The starting design is an antibody Fv that sits across the strands and acidic loops of a ubiquitin-like protein from Blastocystis. Every structure and binding outcome here is predicted, not measured.

Target: MDFVAKKETGEAKPEGEDTIVIRVCDSEGNNVHFRVKSNTKMKKVFKNYSSKMGRDQSYFRFMYDGRCIGQDDTPESLGMEDGDHIDCELEQVGGF

Starting design: VH: EVQLQQSGPELVKPGASVKMSCKASGYISTKNGMHWVKQKPGQGLEWIGYIFPKTGVTKYNEKFKGKATLTSDKSSSTAYMELSSLASEDSAVYYCARRYSDDDFFYWGQGTLVTVSA VL: NIMMTQSPSSLAVSAGEKVTMSCKSSQSLTSGNNEYIDLAWYQQKPGQSPKLLIYWASNRASGVPDRFTGSGSGTDFTLTISSVQAEDLAVYYCHQRYRGHTFGGGTKLEIK

Predicted structure:
């Protein structure tokens, strides 16, 4: 479920050294946060996001840095830093 | 407590390469990379890219692909940037910087002055 | 690419005066509730490295005096110095990390 991890103090080692927080954001202002390992496959994030939004995963297109994210991409393969966001857009349905 | 110490100034000729270093002391987070920023004399700041020290994963501003190469040595907490095929427009101060948790670039090195002179 | 435009490019004020400077992005830096605005402000004094003042548009970084206030959302952001001090002589830069990283051109503040 959603978990926002922010470290305000700036002293000792942060807990969860192998995890980062990513934000999945849509154009309607919904923000869902995930704490994931750097090697977590993005398909897991997509499934959890889609379930939370009550939609089939095919309803959405997920973008990072202007590129579509592949199912087997990871935060590491995408070069994500802690707190980075993913854009969630509605998948275009059919041609015209 | 993190401090970023950069290598000293470089005077180099056009066409040559230079490799500079940025050594972090204190704790190094694996959640954020070591970033590099260019500042030409009397001008603003321009982001070059970053490297994750433990994995070597890099990301570059498209403008600097082919000019800058980022590497790291996680055993020494040192990041490196090599600039190739130097020209006068490469004369600048180059900073390393890191985020602290969710803060933007909280930690900055003192800068490395590169002067390209015929 | 997100363009960042700062205004004015320079200004001079007397100590104790209020200063407001603007930063405008070519795309929105927020996604709805304004809680996560990937906009920061930096101060660079002559001969020094940049220093983080404000992150997430309005959060003051550790050690930054109360007179510095960041505000704004969407595409329009403001840095305010409520009572300028002599040591505030610097160039101020905004910075976005919503997509890639882009700095504004800077606002140079001089003290009369």
């Amino acid at each position: 479920m959603d978990f926002v991890a922010k470290k305000e103090t700036g002293e000792a080692k942060p807990e969860g050294e192998d995890t980062i927080v990513i934000r999945v954001c849509d154009s309607e202002g919904n923000n869902v946060h995930f704490r994931v390992k750097s090697n977590t496959k993005m398909k897991k994030v997509f499934k959890n996001y889609s379930s939370k939004m009550g939609r089939d995963q095919s309803y959405f297109r997920f973008m990072y840095d202007g590129r579509c994210i592949g199912q087997d991409d990871t935060p590491e393969s995408l070069g994500m830093e802690d707190g980075d966001h993913i854009d969630c857009e509605l998948e275009q349905v059919g041609g015209f | 407590e993190v401090q970023l110490q950069q290598s000293g100034p470089e005077l180099v000729k056009p066409g040559a390469s230079v490799k500079m270093s940025c050594k972090a002391s204190g704790y190094i987070s694996t959640k954020n990379g070591m970033h590099w920023v260019k500042q030409k004399p009397g001008q603003g700041l321009e982001w070059i890219g970053y490297i994750f020290p433990k994995t070597g994963v890099t990301k570059y501003n498209e403008k600097f692909k082919g000019k800058a190469t980022l590497t790291s040595d996680k055993s020494s907490s040192t990041a490196y940037m090599e600039l190739s095929s130097l020209a006068s427009e490469d004369s600048a101060v180059y900073y390393c910087a890191r985020r602290y948790s969710d803060d933007d670039f909280f930690y900055w090195g003192q800068g490395t002055l590169v002067t390209v002179s015929a | 690419n997100i363009m960042m435009t700062q205004s004015p490019s320079s200004l001079a004020v007397s100590a104790g005066e209020k200063v407001t400077m603007s930063c405008k992005s070519s795309q929105s830096l927020t996604s709805g509730n304004n809680e996560y605005i990937d906009l920061a402000w930096y101060q660079q004094k002559p001969g020094q490295s940049p220093k983080l003042l404000i992150y997430w548009a309005s959060n003051r970084a550790s050690g930054v005096p109360d007179r510095f206030t960041g505000s704004g959302s969407g595409t329009d952001f403001t840095l305010t110095i409520s009572s300028v001090q002599a040591e505030d002589l610097a160039v101020y830069y905004c910075h976005q990390r919503y997509r890639g990283h882009t700095f504004g051109g800077g606002t140079k503040l001089e003290i009369k």

Numbering is sequential along each chain. Binder residues carry VH or VL, and all others are the target's. VH surrounds E81 and D82 and reaches K13 to E17, while VL meets the strands at R23, H33, H85 and D87.

Is the predicted effect of VH N32→Y/VH G33→A/VL S31→A/VL N59→T on affinity positive, negative, or null? The VH pair holds E81 and D82, VL S31 hydrogen-bonds to N31, and VL N59 has no stable contact. Negative. VH Y32 bonds to D82 and VL A31 rests on C25, but the N31 bonds go, as does VH T30's bond to E17. No single mutation can be blamed.

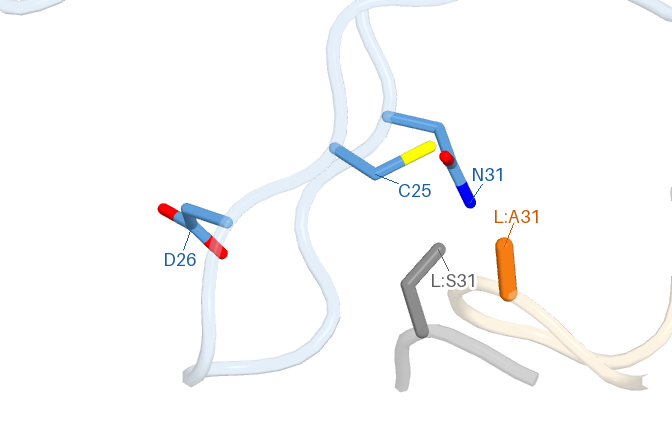
VL S31→A near C25, D26 and N31, with the old side chain gray, the new one orange and target residues blue. The close-ups each come from a single predicted structure, whose polar contacts are dashed; the discussion ignores those that don't recur across predictions.

Does VH Y50→W/VL Y36→L cost us any predicted binding? VH Y50 bonds to the G79 backbone, and VL Y36 contacts R23 and H33. Yes, binding is lost. The pose shifts and VH W50 bonds to E81 instead. Removing both tyrosine hydroxyls, and the G79 and H33 bonds, may contribute.

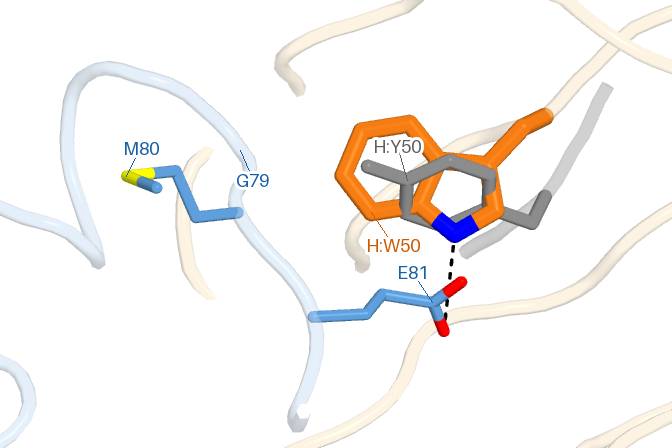
VH Y50→W beside G79, M80 and E81.

Is VH Y27→R/VH V57→Q predicted to be beneficial, detrimental, or neutral? VH Y27 lies against K13, P14 and E17, while VH V57 grazes E76 and G79. Detrimental. VH Q57 bonds to the S77 backbone, but VH R27 only brushes P14, so lost ring packing is a plausible cause.

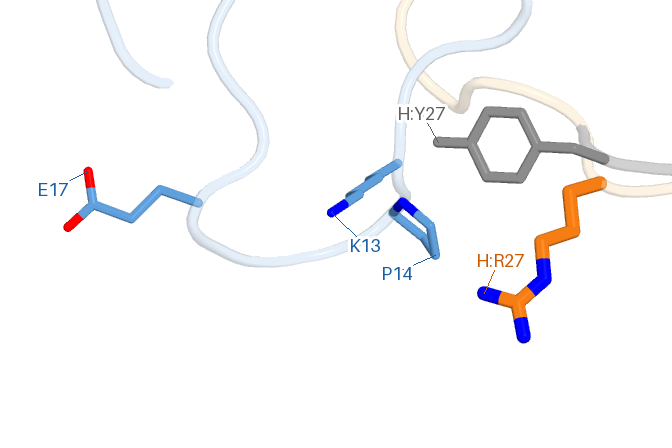
VH Y27→R near K13, P14 and E17.

Which way does VH Y27→T/VH S29→Y/VH K31→E/VL Y98→N move predicted affinity? The VH residues cover the K13 to E17 stretch, VH K31 also reaches I20 and D82, and VL Y98 leans on H85. Down. The pose moves, VH T27 and VH Y29 find no lasting partner, and VH E31 meets only D18. Glutamate probably suits these acidic surroundings poorly.

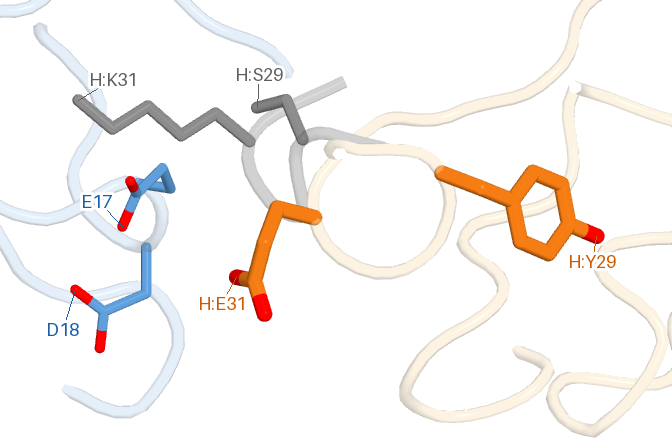
VH K31→E/VH S29→Y near E17 and D18, with the old binder laid onto the new pose.

Do we pay for VH S101→D/VL Y98→R in predicted binding? VH S101 has no regular partner, and VL Y98 holds H85 by packing and a backbone bond. No, binding holds about level, and the running best stays. VL R98 keeps both interactions despite nearby R23's like charge, suggesting that the ring is dispensable.

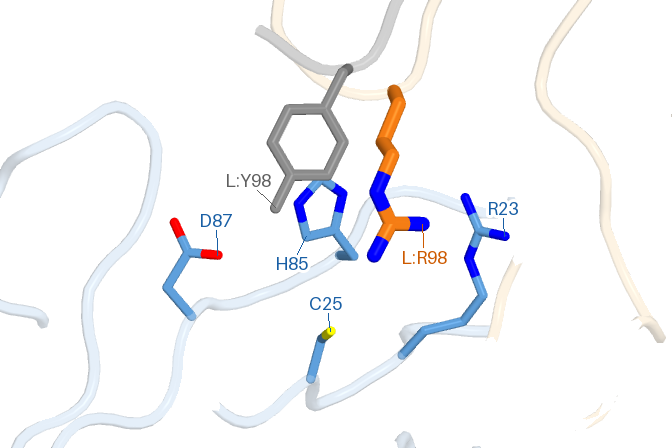
VL Y98→R among R23, C25, H85 and D87.

Which label fits the prediction for VH F52→Y/VH R99→G: beneficial, detrimental, or neutral? VH F52 covers G79 to E81, while VH R99 salt-bridges E81 and bonds to the D82 backbone. Strongly detrimental. No reliable pose emerges. Removing arginine from the acidic loop is the likelier cause, though neither mutation is tried alone.

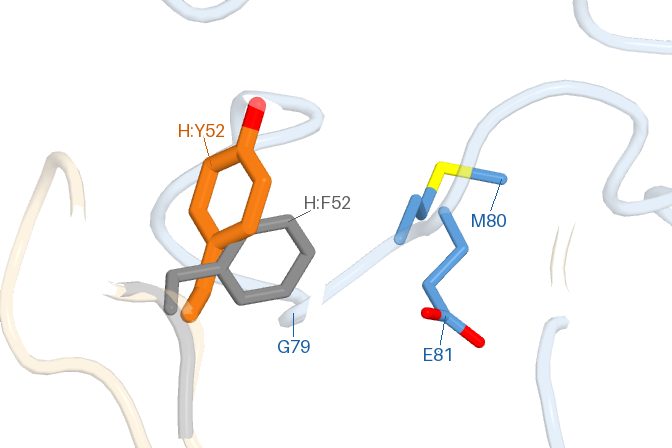
VH F52→Y by G79, M80 and E81, with the variant laid onto the earlier pose.

Is the computed effect of VH T30→S/VH N32→R/VH V57→Q/VL S31→D positive, negative, or null? VH T30, VH N32 and VL S31 bond to E17, D82 and N31 respectively, and VH V57 skims G79. Negative. The binder shifts and those bonds vanish. VH R32 hardly reaches D82, so opposite charge alone seems insufficient.

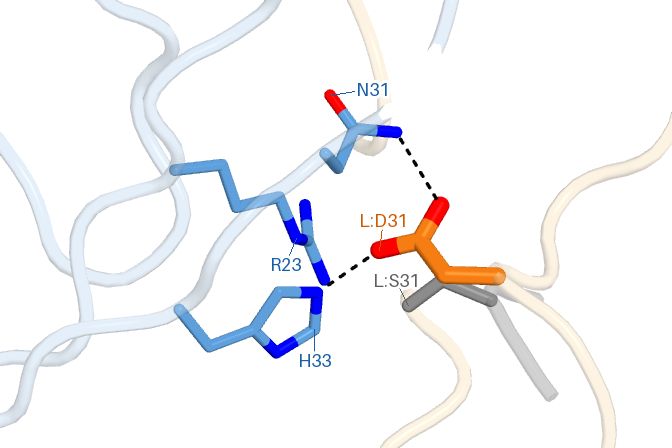
VL S31→D near R23, N31 and H33, with the old binder laid onto the new pose.

Does VH K31→R/VL R99→P cost any modelled affinity? VH K31 contacts E15, I20 and D82, and VL R99 salt-bridges D87. No appreciable cost, but it does not replace the running best. VH R31 retains only I20 and the D87 bridge goes. A new bridge from VH R99 to D84 may compensate.

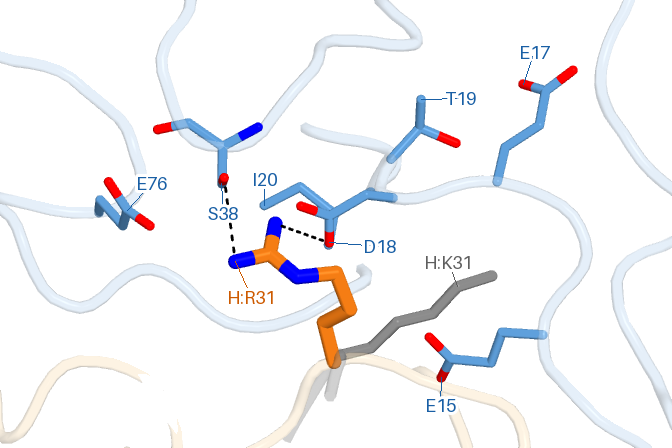
VH K31→R near E15, E17 and I20.

Is VH N32→Y/VH G33→A, without VL mutations, expected to help, harm, or do neither? VH N32 bonds to the D82 backbone, and VH G33's backbone to E81. It harms. Both targets of those bonds stay engaged, but the pose changes and VH Y27 leaves P14. Added bulk may fit poorly here, and this pair could explain the first design's decline.

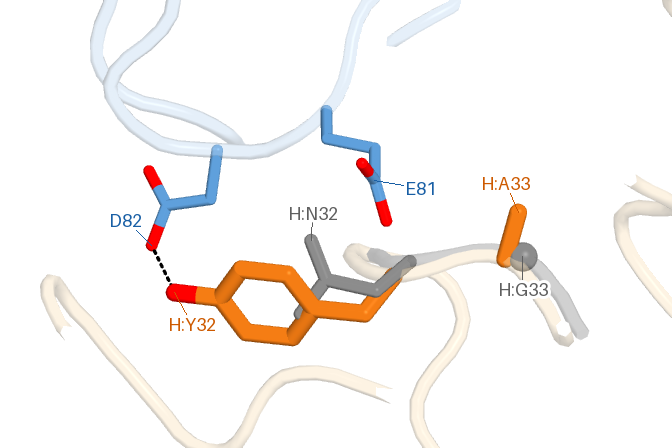
VH N32→Y/VH G33→A against E81 and D82.

Does VH D102→E/VL S31→A raise, lower, or preserve predicted affinity? VH D102 sits near the like-charged D82, and VL S31 bonds to N31. It raises it, and this becomes the running best. VH E102 packs against D82 and G83 despite the charge, and VL A31 against C25. Extra packing may explain the gain, which belongs to the pair.

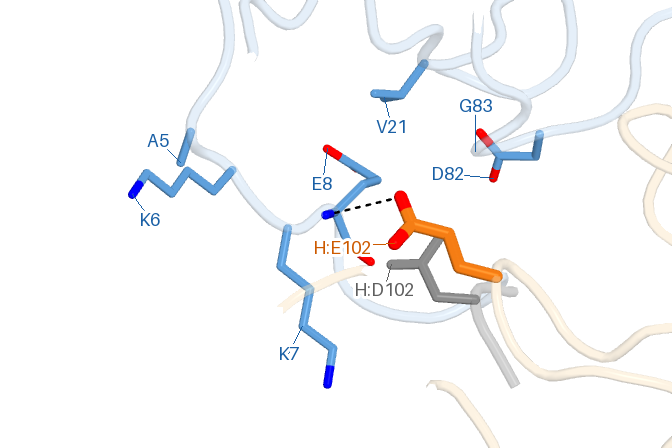
VH D102→E near V21, D82 and G83.

Is any predicted binding lost with VL Y36→H/VL N59→T? VL Y36 now contacts K7, R23 and H33, while VL N59 has no lasting partner. No, it gains binding, and both mutations carry forward. VL H36 keeps only R23, and VL T59 remains unengaged. New bonds from VH K31 to G16 and VL N33 to N31 may help, but the mutated residues' contacts do not explain it.

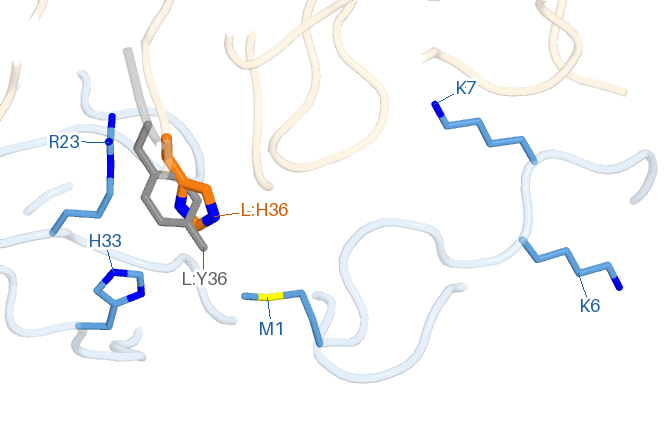
VL Y36→H near K7, R23 and H33.

Is VH S29→A/VH Y100→H/VL N33→W/VL Y55→R beneficial, detrimental, or neutral in prediction? In order, the old residues graze E17, lie against K6 and K7, bond to N31, and touch F3. Detrimental. The binder repositions and no replacement keeps a stable contact, so the combined losses probably matter.

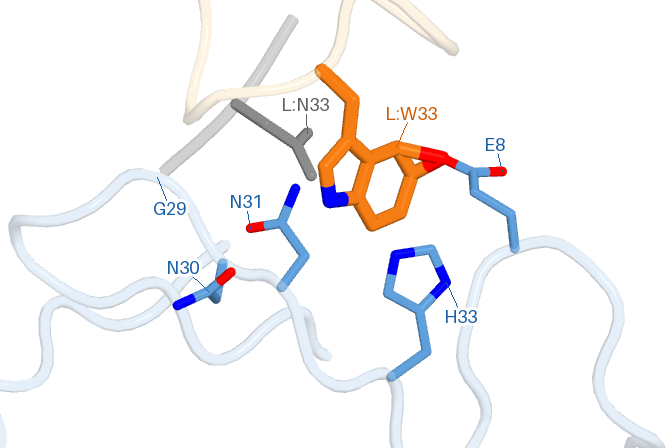
VL N33→W near G29, N31 and H33.

What sign does the predicted effect of VH T30→S/VH F106→L/VL A31→S/VL R97→D take? VH T30 bonds to E17, VH F106 has no regular contact, VL A31 touches C25, N31 and H85, and VL R97 salt-bridges D84. Strongly negative. The complex cannot be placed with confidence. Reversing the charge facing D84 is the leading suspect, though it is not isolated.

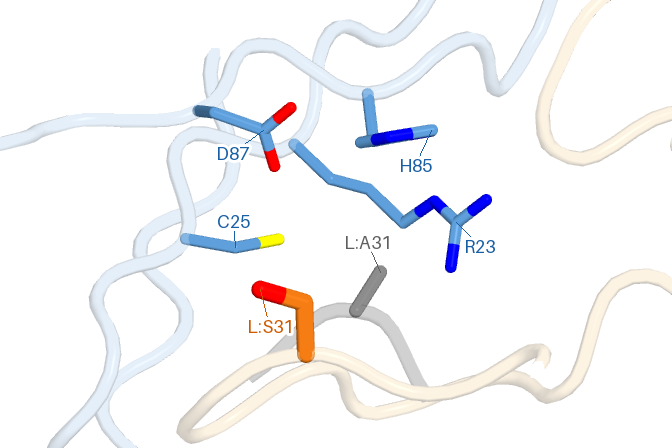
VL A31→S near C25 and H85, with the variant laid onto the earlier pose.

Does VH Y50→F/VH T55→G carry a predicted cost? VH Y50 bonds to the G79 backbone, and VH T55 rests on E76. No, binding roughly holds, and the running best is unchanged. VH F50 packs against G79 and E81, while VH K59 trades its D65 bridge for bonds to Y64 and G79, perhaps covering for the missing hydroxyl.

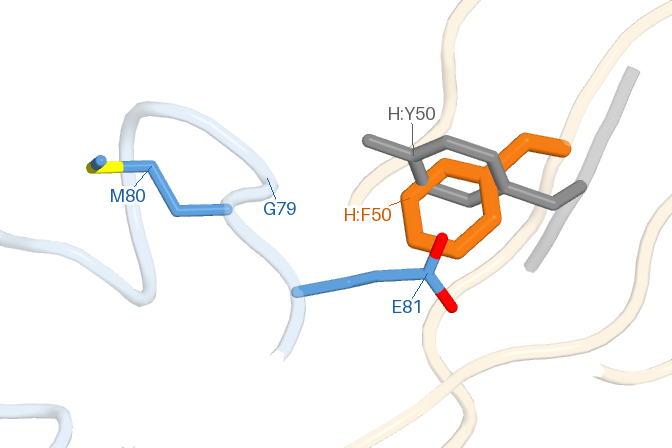
VH Y50→F beside G79, M80 and E81.

How should we label VH G26→L/VH Y100→F/VL A31→L/VL G100→D for predicted binding? The two glycines brush G10 and D65 respectively, VH Y100 meets K6 and K7, and VL A31 sits against C25 and H85. Detrimental. In a shifted pose, both VH replacements disengage and VL L31 just skims C25. VL D100 lies near D65, where repulsion may contribute.

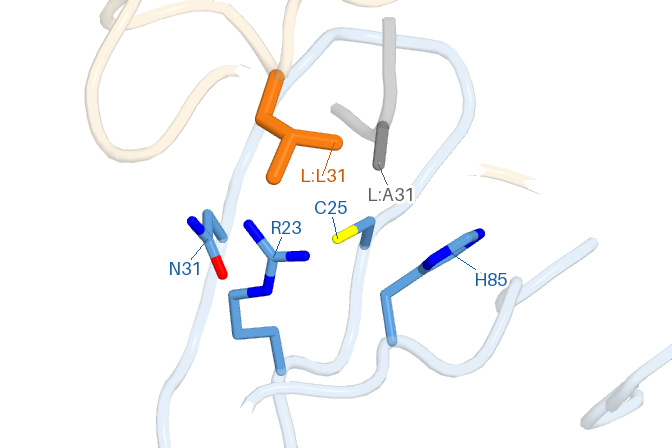
VL A31→L near C25, N31 and H85.

Is the expected effect of VH D103→E/VH F106→Y/VL A31→L/VL H36→Y on affinity positive, negative, or null? Neither VH residue has a stable contact, VL A31 rests on C25 and H85, and VL H36 holds R23. Positive, making this the running best. The pose shifts, VL L31 packs against D26, S27 and D87, and VL Y36 covers R23 and H33. The VH replacements stay unengaged, but VH E102 takes over the R23 salt bridge from VL D38. Since the same leucine appears in the previous design, its value probably depends on pose and accompanying mutations.

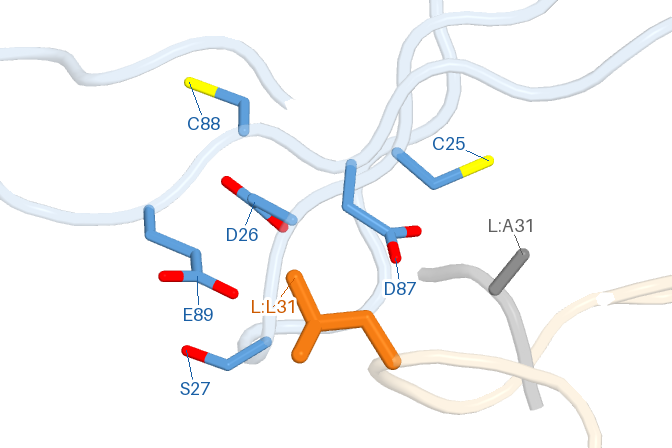
VL A31→L near D26, S27 and D87, with the old binder laid onto the new pose.

This last design is the best overall, with a confidently modelled interface and far better predicted binding than the start. Its net mutations are VH D102→E/VH D103→E/VH F106→Y/VL S31→L/VL N59→T.

Final design: VH: EVQLQQSGPELVKPGASVKMSCKASGYISTKNGMHWVKQKPGQGLEWIGYIFPKTGVTKYNEKFKGKATLTSDKSSSTAYMELSSLASEDSAVYYCARRYSEEDFYYWGQGTLVTVSA VL: NIMMTQSPSSLAVSAGEKVTMSCKSSQSLTLGNNEYIDLAWYQQKPGQSPKLLIYWASTRASGVPDRFTGSGSGTDFTLTISSVQAEDLAVYYCHQRYRGHTFGGGTKLEIK

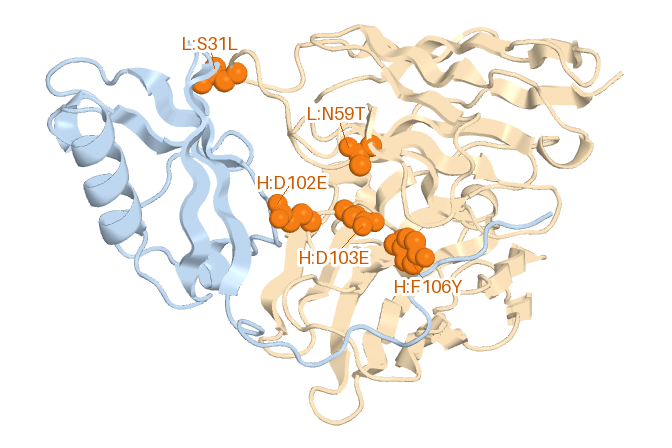
The final complex, with the target pale blue, the binder pale orange and side chains that differ from the start as orange spheres.

The predictions favor a binder that grips the acidic stretch from E81 to D84, with arginines at VH 99 and VL 97, hydrogen bonding from VH H35, and compact VH N32 and VH G33. Aromatic rings suit VH 50 and VH 52 over G79 and E81, and VH 27 against K13, with VH T30 holding E17. On the strands, they favor glutamate at VH 102 for R23 and, in the final pose, leucine at VL 31 and tyrosine at VL 36. VL 98 and VL 99 appear more tolerant.

They disfavor added bulk at VH 32 and VH 33 together, loss of VH R99, and acidic side chains at VH 31, VL 97 or VL 100, which face acidic target residues. Each warning comes from combined mutations, so it remains an inference.